# A nanobody against an LprI-like domain

The target is a Rhodobacterales protein containing a lysozyme inhibitor LprI-like N-terminal domain. Its binding site is a helical surface where acidic side chains lie among hydrophobic ones.

Target sequence: MKRLLAAMLCAFCVPSAVFSDPATECGGSSQVEIGACVAETLERVDLTVDIYLGFAMRAAEALDEITGRSSAVPALDAGQAAWSAYRDAHCDYVGATFGGGSGTAIGVDSCKIKLGRDRAEDLMRYAQ

Starting nanobody: QVQLQESGGGLVQAGGSLRLSCAASGRTSSIFAMGWFRQAPGKEREFVATIRWRSGKTYYTDSVKGRFTISRDNAKNTVYLQMNSLKPDDTAVYYCAASTDPVGSVEDPEDYDYWGQGTQVTVSS

Folding the sequences together gives this model.
Amino acid sequence: MKRLLAAMLCAFCVPSAVFSDPATECGGSSQVEIGACVAETLERVDLTVDIYLGFAMRAAEALDEITGRSSAVPALDAGQAAWSAYRDAHCDYVGATFGGGSGTAIGVDSCKIKLGRDRAEDLMRYAQ
Amino acid sequence: QVQLQESGGGLVQAGGSLRLSCAASGRTSSIFAMGWFRQAPGKEREFVATIRWRSGKTYYTDSVKGRFTISRDNAKNTVYLQMNSLKPDDTAVYYCAASTDPVGSVEDPEDYDYWGQGTQVTVSS
């Protein structure tokens, strides 16, 4: 129970709006403004994923050259393709939970931003 | 070592269409972006369009937006430039280029490491 109290303080600091619901980060006063801001944010996140993938691919190429194996490059390519397909499909499901309501596009883009940020962090670990 | 082979240039009447192709060979896993630049007589080489190799993000100069489309065939390591609604001002030698720099500017020719030999596109009025 004492560990849970310490975790609750950290979790209370962690799960708030500070951990970045993308729509809240944008702070606009209308759905048009929030939607434009979220779309621009997704563009930046996608570029970040692409850049870190590029560095991770350089590392994978160097490894395959050193080992003489054709293993790291194709695994990274396949993993990225699977991740991209998963993100699209899952965020389509998130969009469907709006039932055709307003805010659907913001919800889809916010879903893609969150998963894109996670992917960028994962790729950064292999970019060294 | 990346080699680029261009094709698809030619003569076309204004309003017509052409499709340029650029096939990459060699160490193609090192490519981060591929694109097209053009140079008209007496002018400097200018950016036309580029695609980031894995993400598929595309970039276009303003004068070609809505008329030109860049795409990639992943299986063939080939980039295409579909040029529609061609104008006499589009007449130039078109060069395919490839960058190996993940953070390089896609619009700056100095950030491209490999270049094709160029293919002539001529648009008659």

Residues are numbered sequentially along each chain, not by an antibody scheme. Every structure and binding outcome here is computed, and nothing has been measured. Each step mutates the best design so far, which we call the parent.

At the start, the binder's CDR2 loop faces the target's E43, D50 and D77. CDR1 reaches the target's G54 and E61, and CDR3 rests against its I51, F55 and R58.

## CDR2 and the acidic surface

We begin with S55G, in CDR2, where the serine lies against the target's D50. Is this variant predicted to be worse at binding than the parent? No, it's better, and it becomes the parent. The glycine makes a backbone hydrogen bond to D50, probably because losing the side chain lets the loop settle closer.

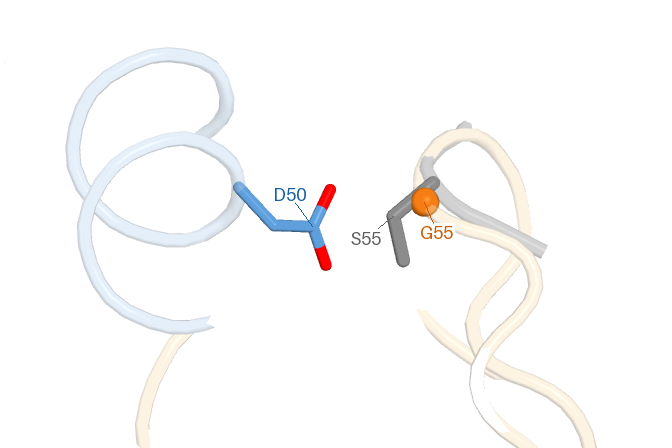
S55G beside the target's D50, with the old side chain in gray, the new residue in orange and target residues in blue. Dashes in these pictures mark polar contacts in a single prediction; only those that persist from model to model count as bonds in the text.

Now take F32Y+R54F+G55R. The binder's F32 touches the target's G54, its R54 lies along L53 and M57 with a salt bridge to D77, and its G55 bonds to D50. Is this a poorer binder in the model? Yes, far poorer, with no reliable pose. Losing the salt bridge or crowding position 55 could hurt, but this step cannot separate the three mutations.

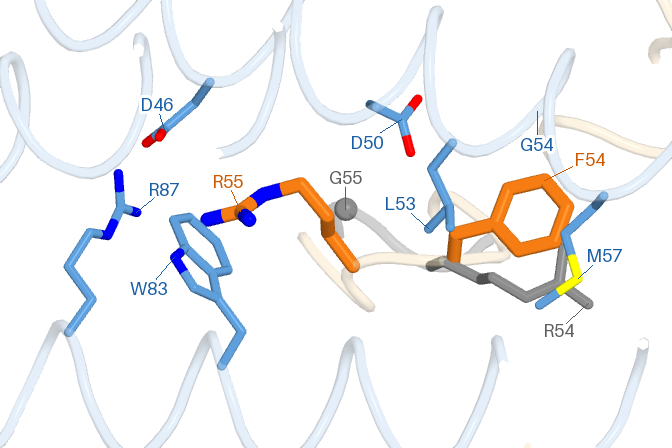
R54F and G55R among target residues including D50, L53, M57 and R87.

K57R replaces a CDR2 lysine that only grazes the target's E43. Should we expect a better binder? No, a far poorer one, which cannot be docked with confidence. The charge is conserved and the old contact is marginal, so the contacts don't explain this.

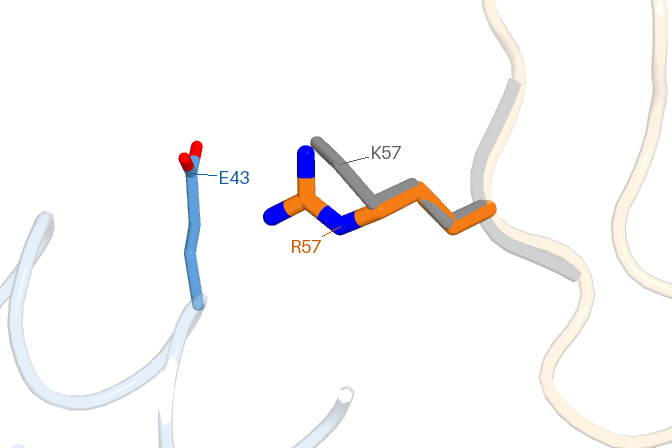
K57R, overlaid on the parent's pose, near the target's E43.

R54Y removes the arginine that spans the target's L53, M57 and D77. Is predicted binding worse? Yes, worse, and the pose becomes uncertain. Tyrosine has no positive charge, so the lost salt bridge to D77 is a plausible cost in this parent.

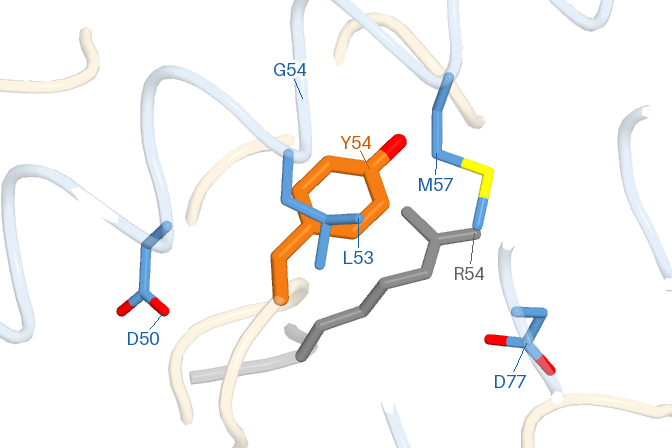
R54Y with the target's D50, L53, M57 and D77.

R52K alters the CDR2 arginine that rests on the target's L47 and D50 and forms a salt bridge with D50. Does the model make this a poorer binder? Yes, much poorer, and no dependable pose emerges. Charge alone seems insufficient: lysine is shorter and lacks the flat guanidinium group that can offer a carboxylate two hydrogen bonds.

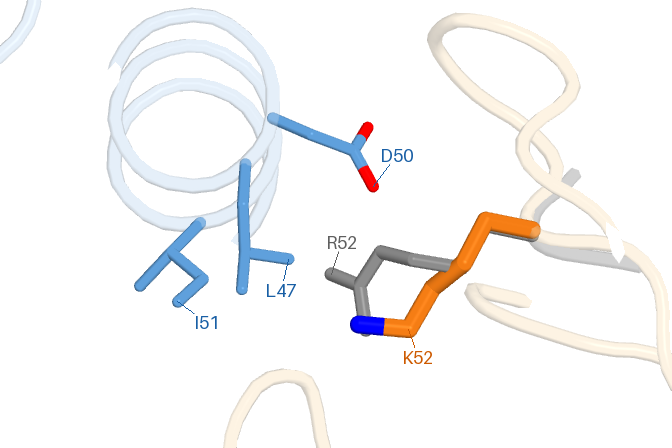
R52K, overlaid on the parent's pose, with the target's L47, D50 and I51.

## Contacts across the three loops

In CDR3, D101E lengthens an aspartate that just brushes the target's R58. Is the variant predicted to bind better? No, far worse, without a trustworthy pose. So faint a contact hardly accounts for that, though the aspartate may help shape its own loop.

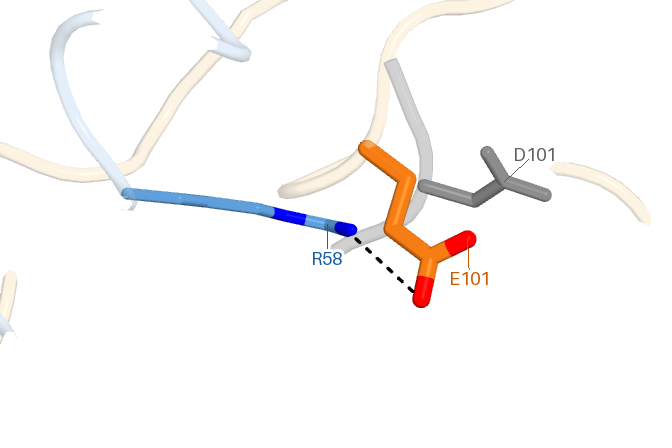
D101E beside the target's R58.

Back in CDR2, R54F replaces the arginine that touches the target's L53 and M57 and pairs with D77. Is computed binding worse? Yes, worse, and the placement is doubtful. As with tyrosine, a ring in this parent apparently cannot make up for the salt bridge.

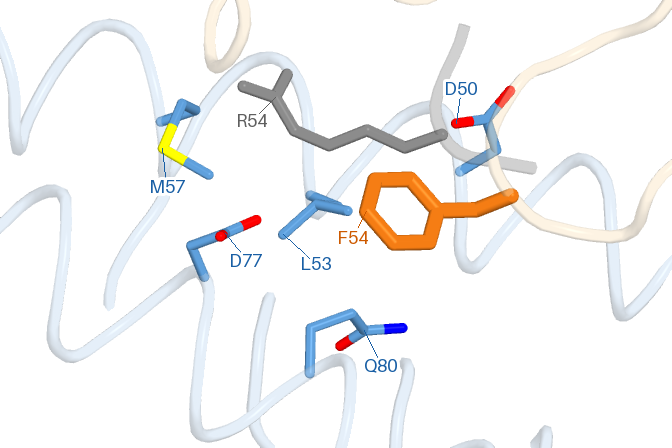
R54F with the target's L53, M57, D77 and Q80.

In CDR1, S29F replaces a serine that hydrogen-bonds to the target's E61. Do we expect a poorer binder? No, a roughly equivalent one, so the parent stays. The ring lies against the target's E61 and V73, and this packing may offset the lost bond.

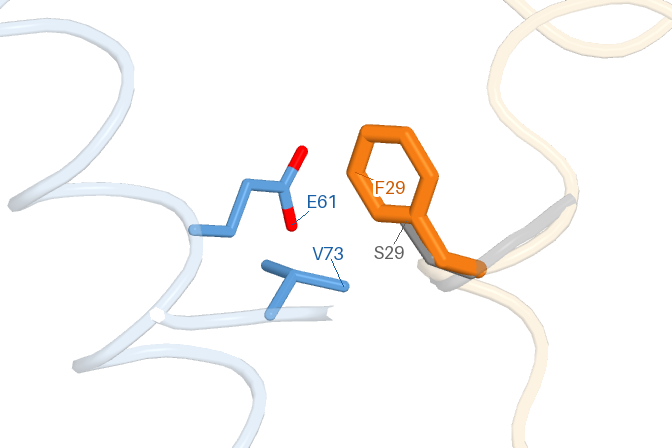
S29F beside the target's E61 and V73.

G55D adds a side chain where the binder's backbone bonds to the target's D50. Is this the better binder in the prediction? No, it is far poorer and has no convincing pose. A carboxylate so near the target's D46 and D50 would probably be repelled.

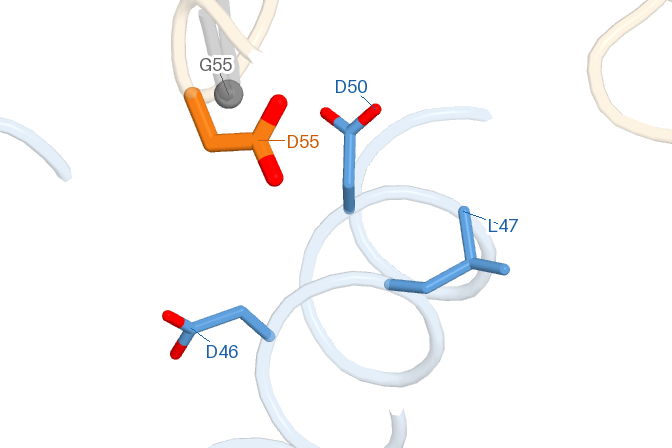
G55D, overlaid on the parent's pose, with the target's D46, L47 and D50.

Consider S29V+R54Y+G55S. In the parent, S29 bonds to the target's E61, R54 spans L53, M57 and D77, and G55 bonds to D50. Is the combination predicted to be worse at binding? No, it's better, and it becomes the parent.

The pose shifts. The binder's Y54 contacts the target's L53, D77 and Q80, hydrogen-bonds to D77 and makes a backbone hydrogen bond with S84. The binder's V29 only skims E61, and its restored S55 lightly touches D46, S84, R87 and D88.

Elsewhere, the binder's F32 gains contacts with the target's D50 and L53, and framework residue N74 meets A81. The binder's R27 loses salt bridges to E61 and E65, and its R52 leaves L47. R54Y alone lowered predicted binding, so the tyrosine seems to need this new setting, although no single mutation can take the credit.

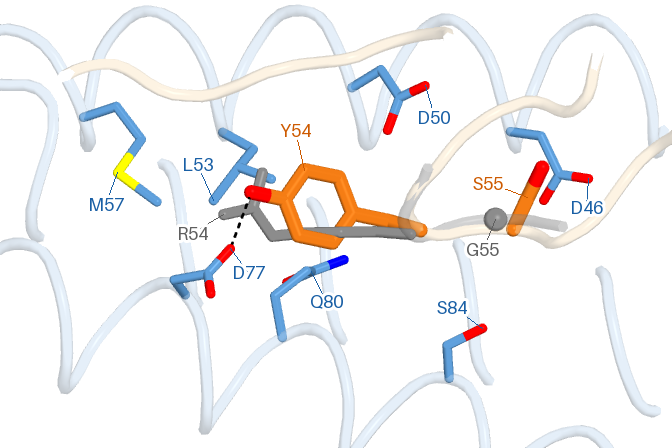
R54Y and G55S, with the old binder overlaid on the new pose, among target residues including D50, L53, D77, Q80 and S84.

## CDR2 and its CDR1 neighbors

Y54M replaces the tyrosine that touches the target's L53 and Q80 and bonds with D77 and S84. Is the modelled variant a poorer binder? Yes, far poorer, with no reliable pose. Methionine is hydrophobic but offers neither a flat ring nor a hydroxyl for D77, and this pose may need both.

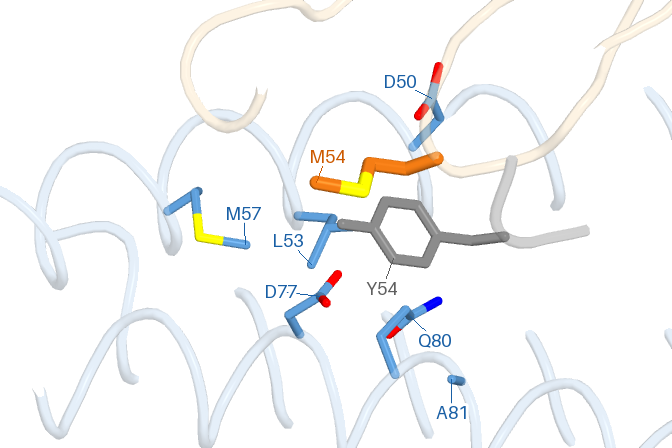
Y54M with the target's L53, M57, D77 and Q80.

Next comes V29I+R52P+Y59P. The binder's V29 and Y59 are in faint contact with the target's E61 and E43, respectively, while R52 pairs with D50. Is better binding predicted? No, far worse, and the binder cannot be placed confidently. The salt bridge is gone and two prolines may distort CDR2, but none of these mutations is tested alone.

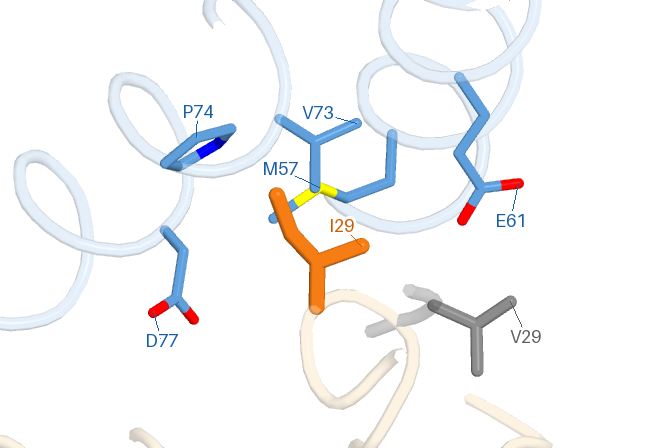
V29I, overlaid on the parent's pose, with the target's M57, E61, V73 and D77.

R27E+V29K+K57H changes three contacts. In this parent, R27 forms a salt bridge with the target's D77, V29 grazes E61 and K57 rests against E43. Is binding expected to be worse? Yes, much worse, with no credible pose. Putting a negative charge near D77 and largely removing a positive one near E43 are both plausible causes, and we cannot tell them apart.

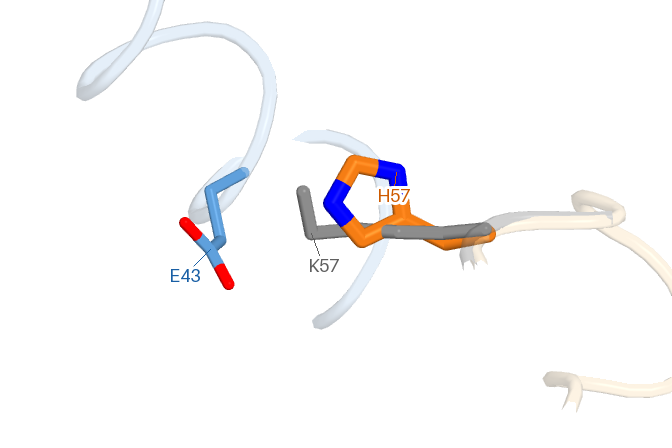
K57H, overlaid on the parent's pose, near the target's E43.

Now K57R is made in this parent, whose lysine lies against the target's E43. Is it a poorer binder in the model? No, a better one, and it is carried forward. The arginine keeps the E43 contact and adds a salt bridge to D46, against which the binder's S55 now also settles. The same mutation was predicted to be far worse earlier, so the shifted pose probably brings D46 within useful reach.

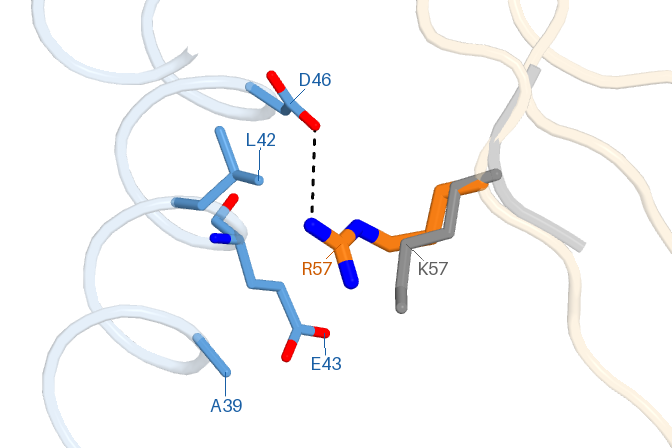
K57R with the target's A39, L42, E43 and D46.

In V29A+Y54S+Y59W, the binder's V29 and Y59 again have only light contacts with the target's E61 and E43, while Y54 engages L53, D77, Q80 and S84. Should we expect a better binder? No, a far poorer one, whose pose is unresolved. Serine keeps a hydroxyl but lacks tyrosine's reach and surface. That would fit the methionine result, though the other two mutations may contribute.

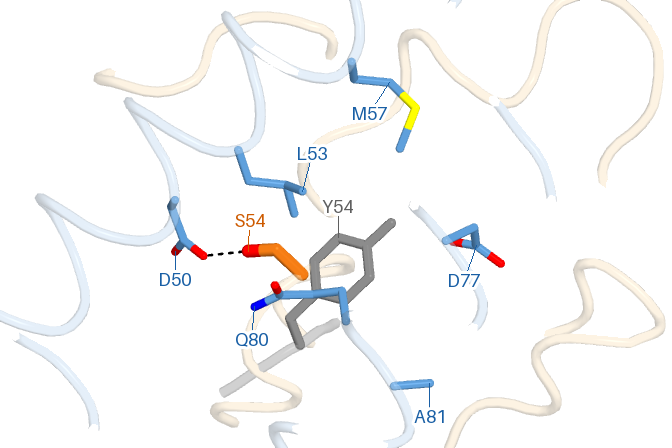
Y54S with the target's L53, M57, D77 and Q80.

## The whole interface

The best design carries S29V+R54Y+K57R, with position 55 back to serine. It is predicted to bind far better than the starting nanobody, and its modelled interface is confident.

Final sequence: QVQLQESGGGLVQAGGSLRLSCAASGRTVSIFAMGWFRQAPGKEREFVATIRWYSGRTYYTDSVKGRFTISRDNAKNTVYLQMNSLKPDDTAVYYCAASTDPVGSVEDPEDYDYWGQGTQVTVSS

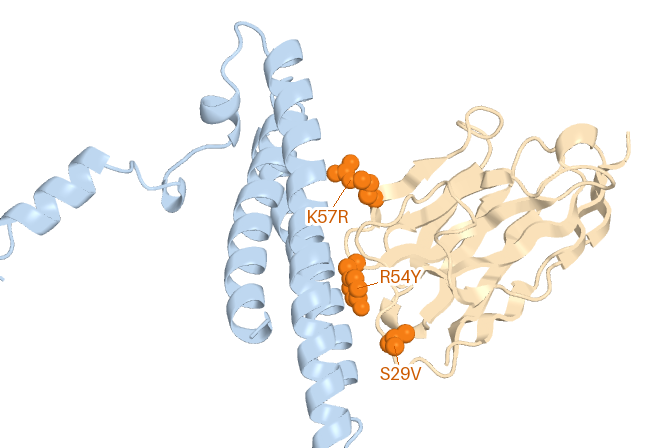
The final complex, with the target in pale blue, the binder in pale orange and side chains that differ from the start as orange spheres.

What does this target want? The predictions favor arginines facing its acidic residues: the binder's R52 at D50, R57 at D46 and R27 at D77, though R27 is never tested alone. They favor tyrosine at binder position 54, lying against the target's L53 and Q80 and bonding to D77. Both Y54 and R57 appear to help only in the shifted pose, reached with V29 and S55.

Hydrophobic contacts complete the modelled interface, with the binder's F32 over the target's L53 and G54, and its P102 and V103 against I51. These are observed in the models but not probed individually.

The predictions favor a small, uncharged residue at binder position 55, and suggest some freedom at 29. They argue against aspartate at 55, lysine at 52, glutamate at 101 and giving up Y54 once the pose has shifted. Even a conservative mutation needs judging in the pose where it will sit.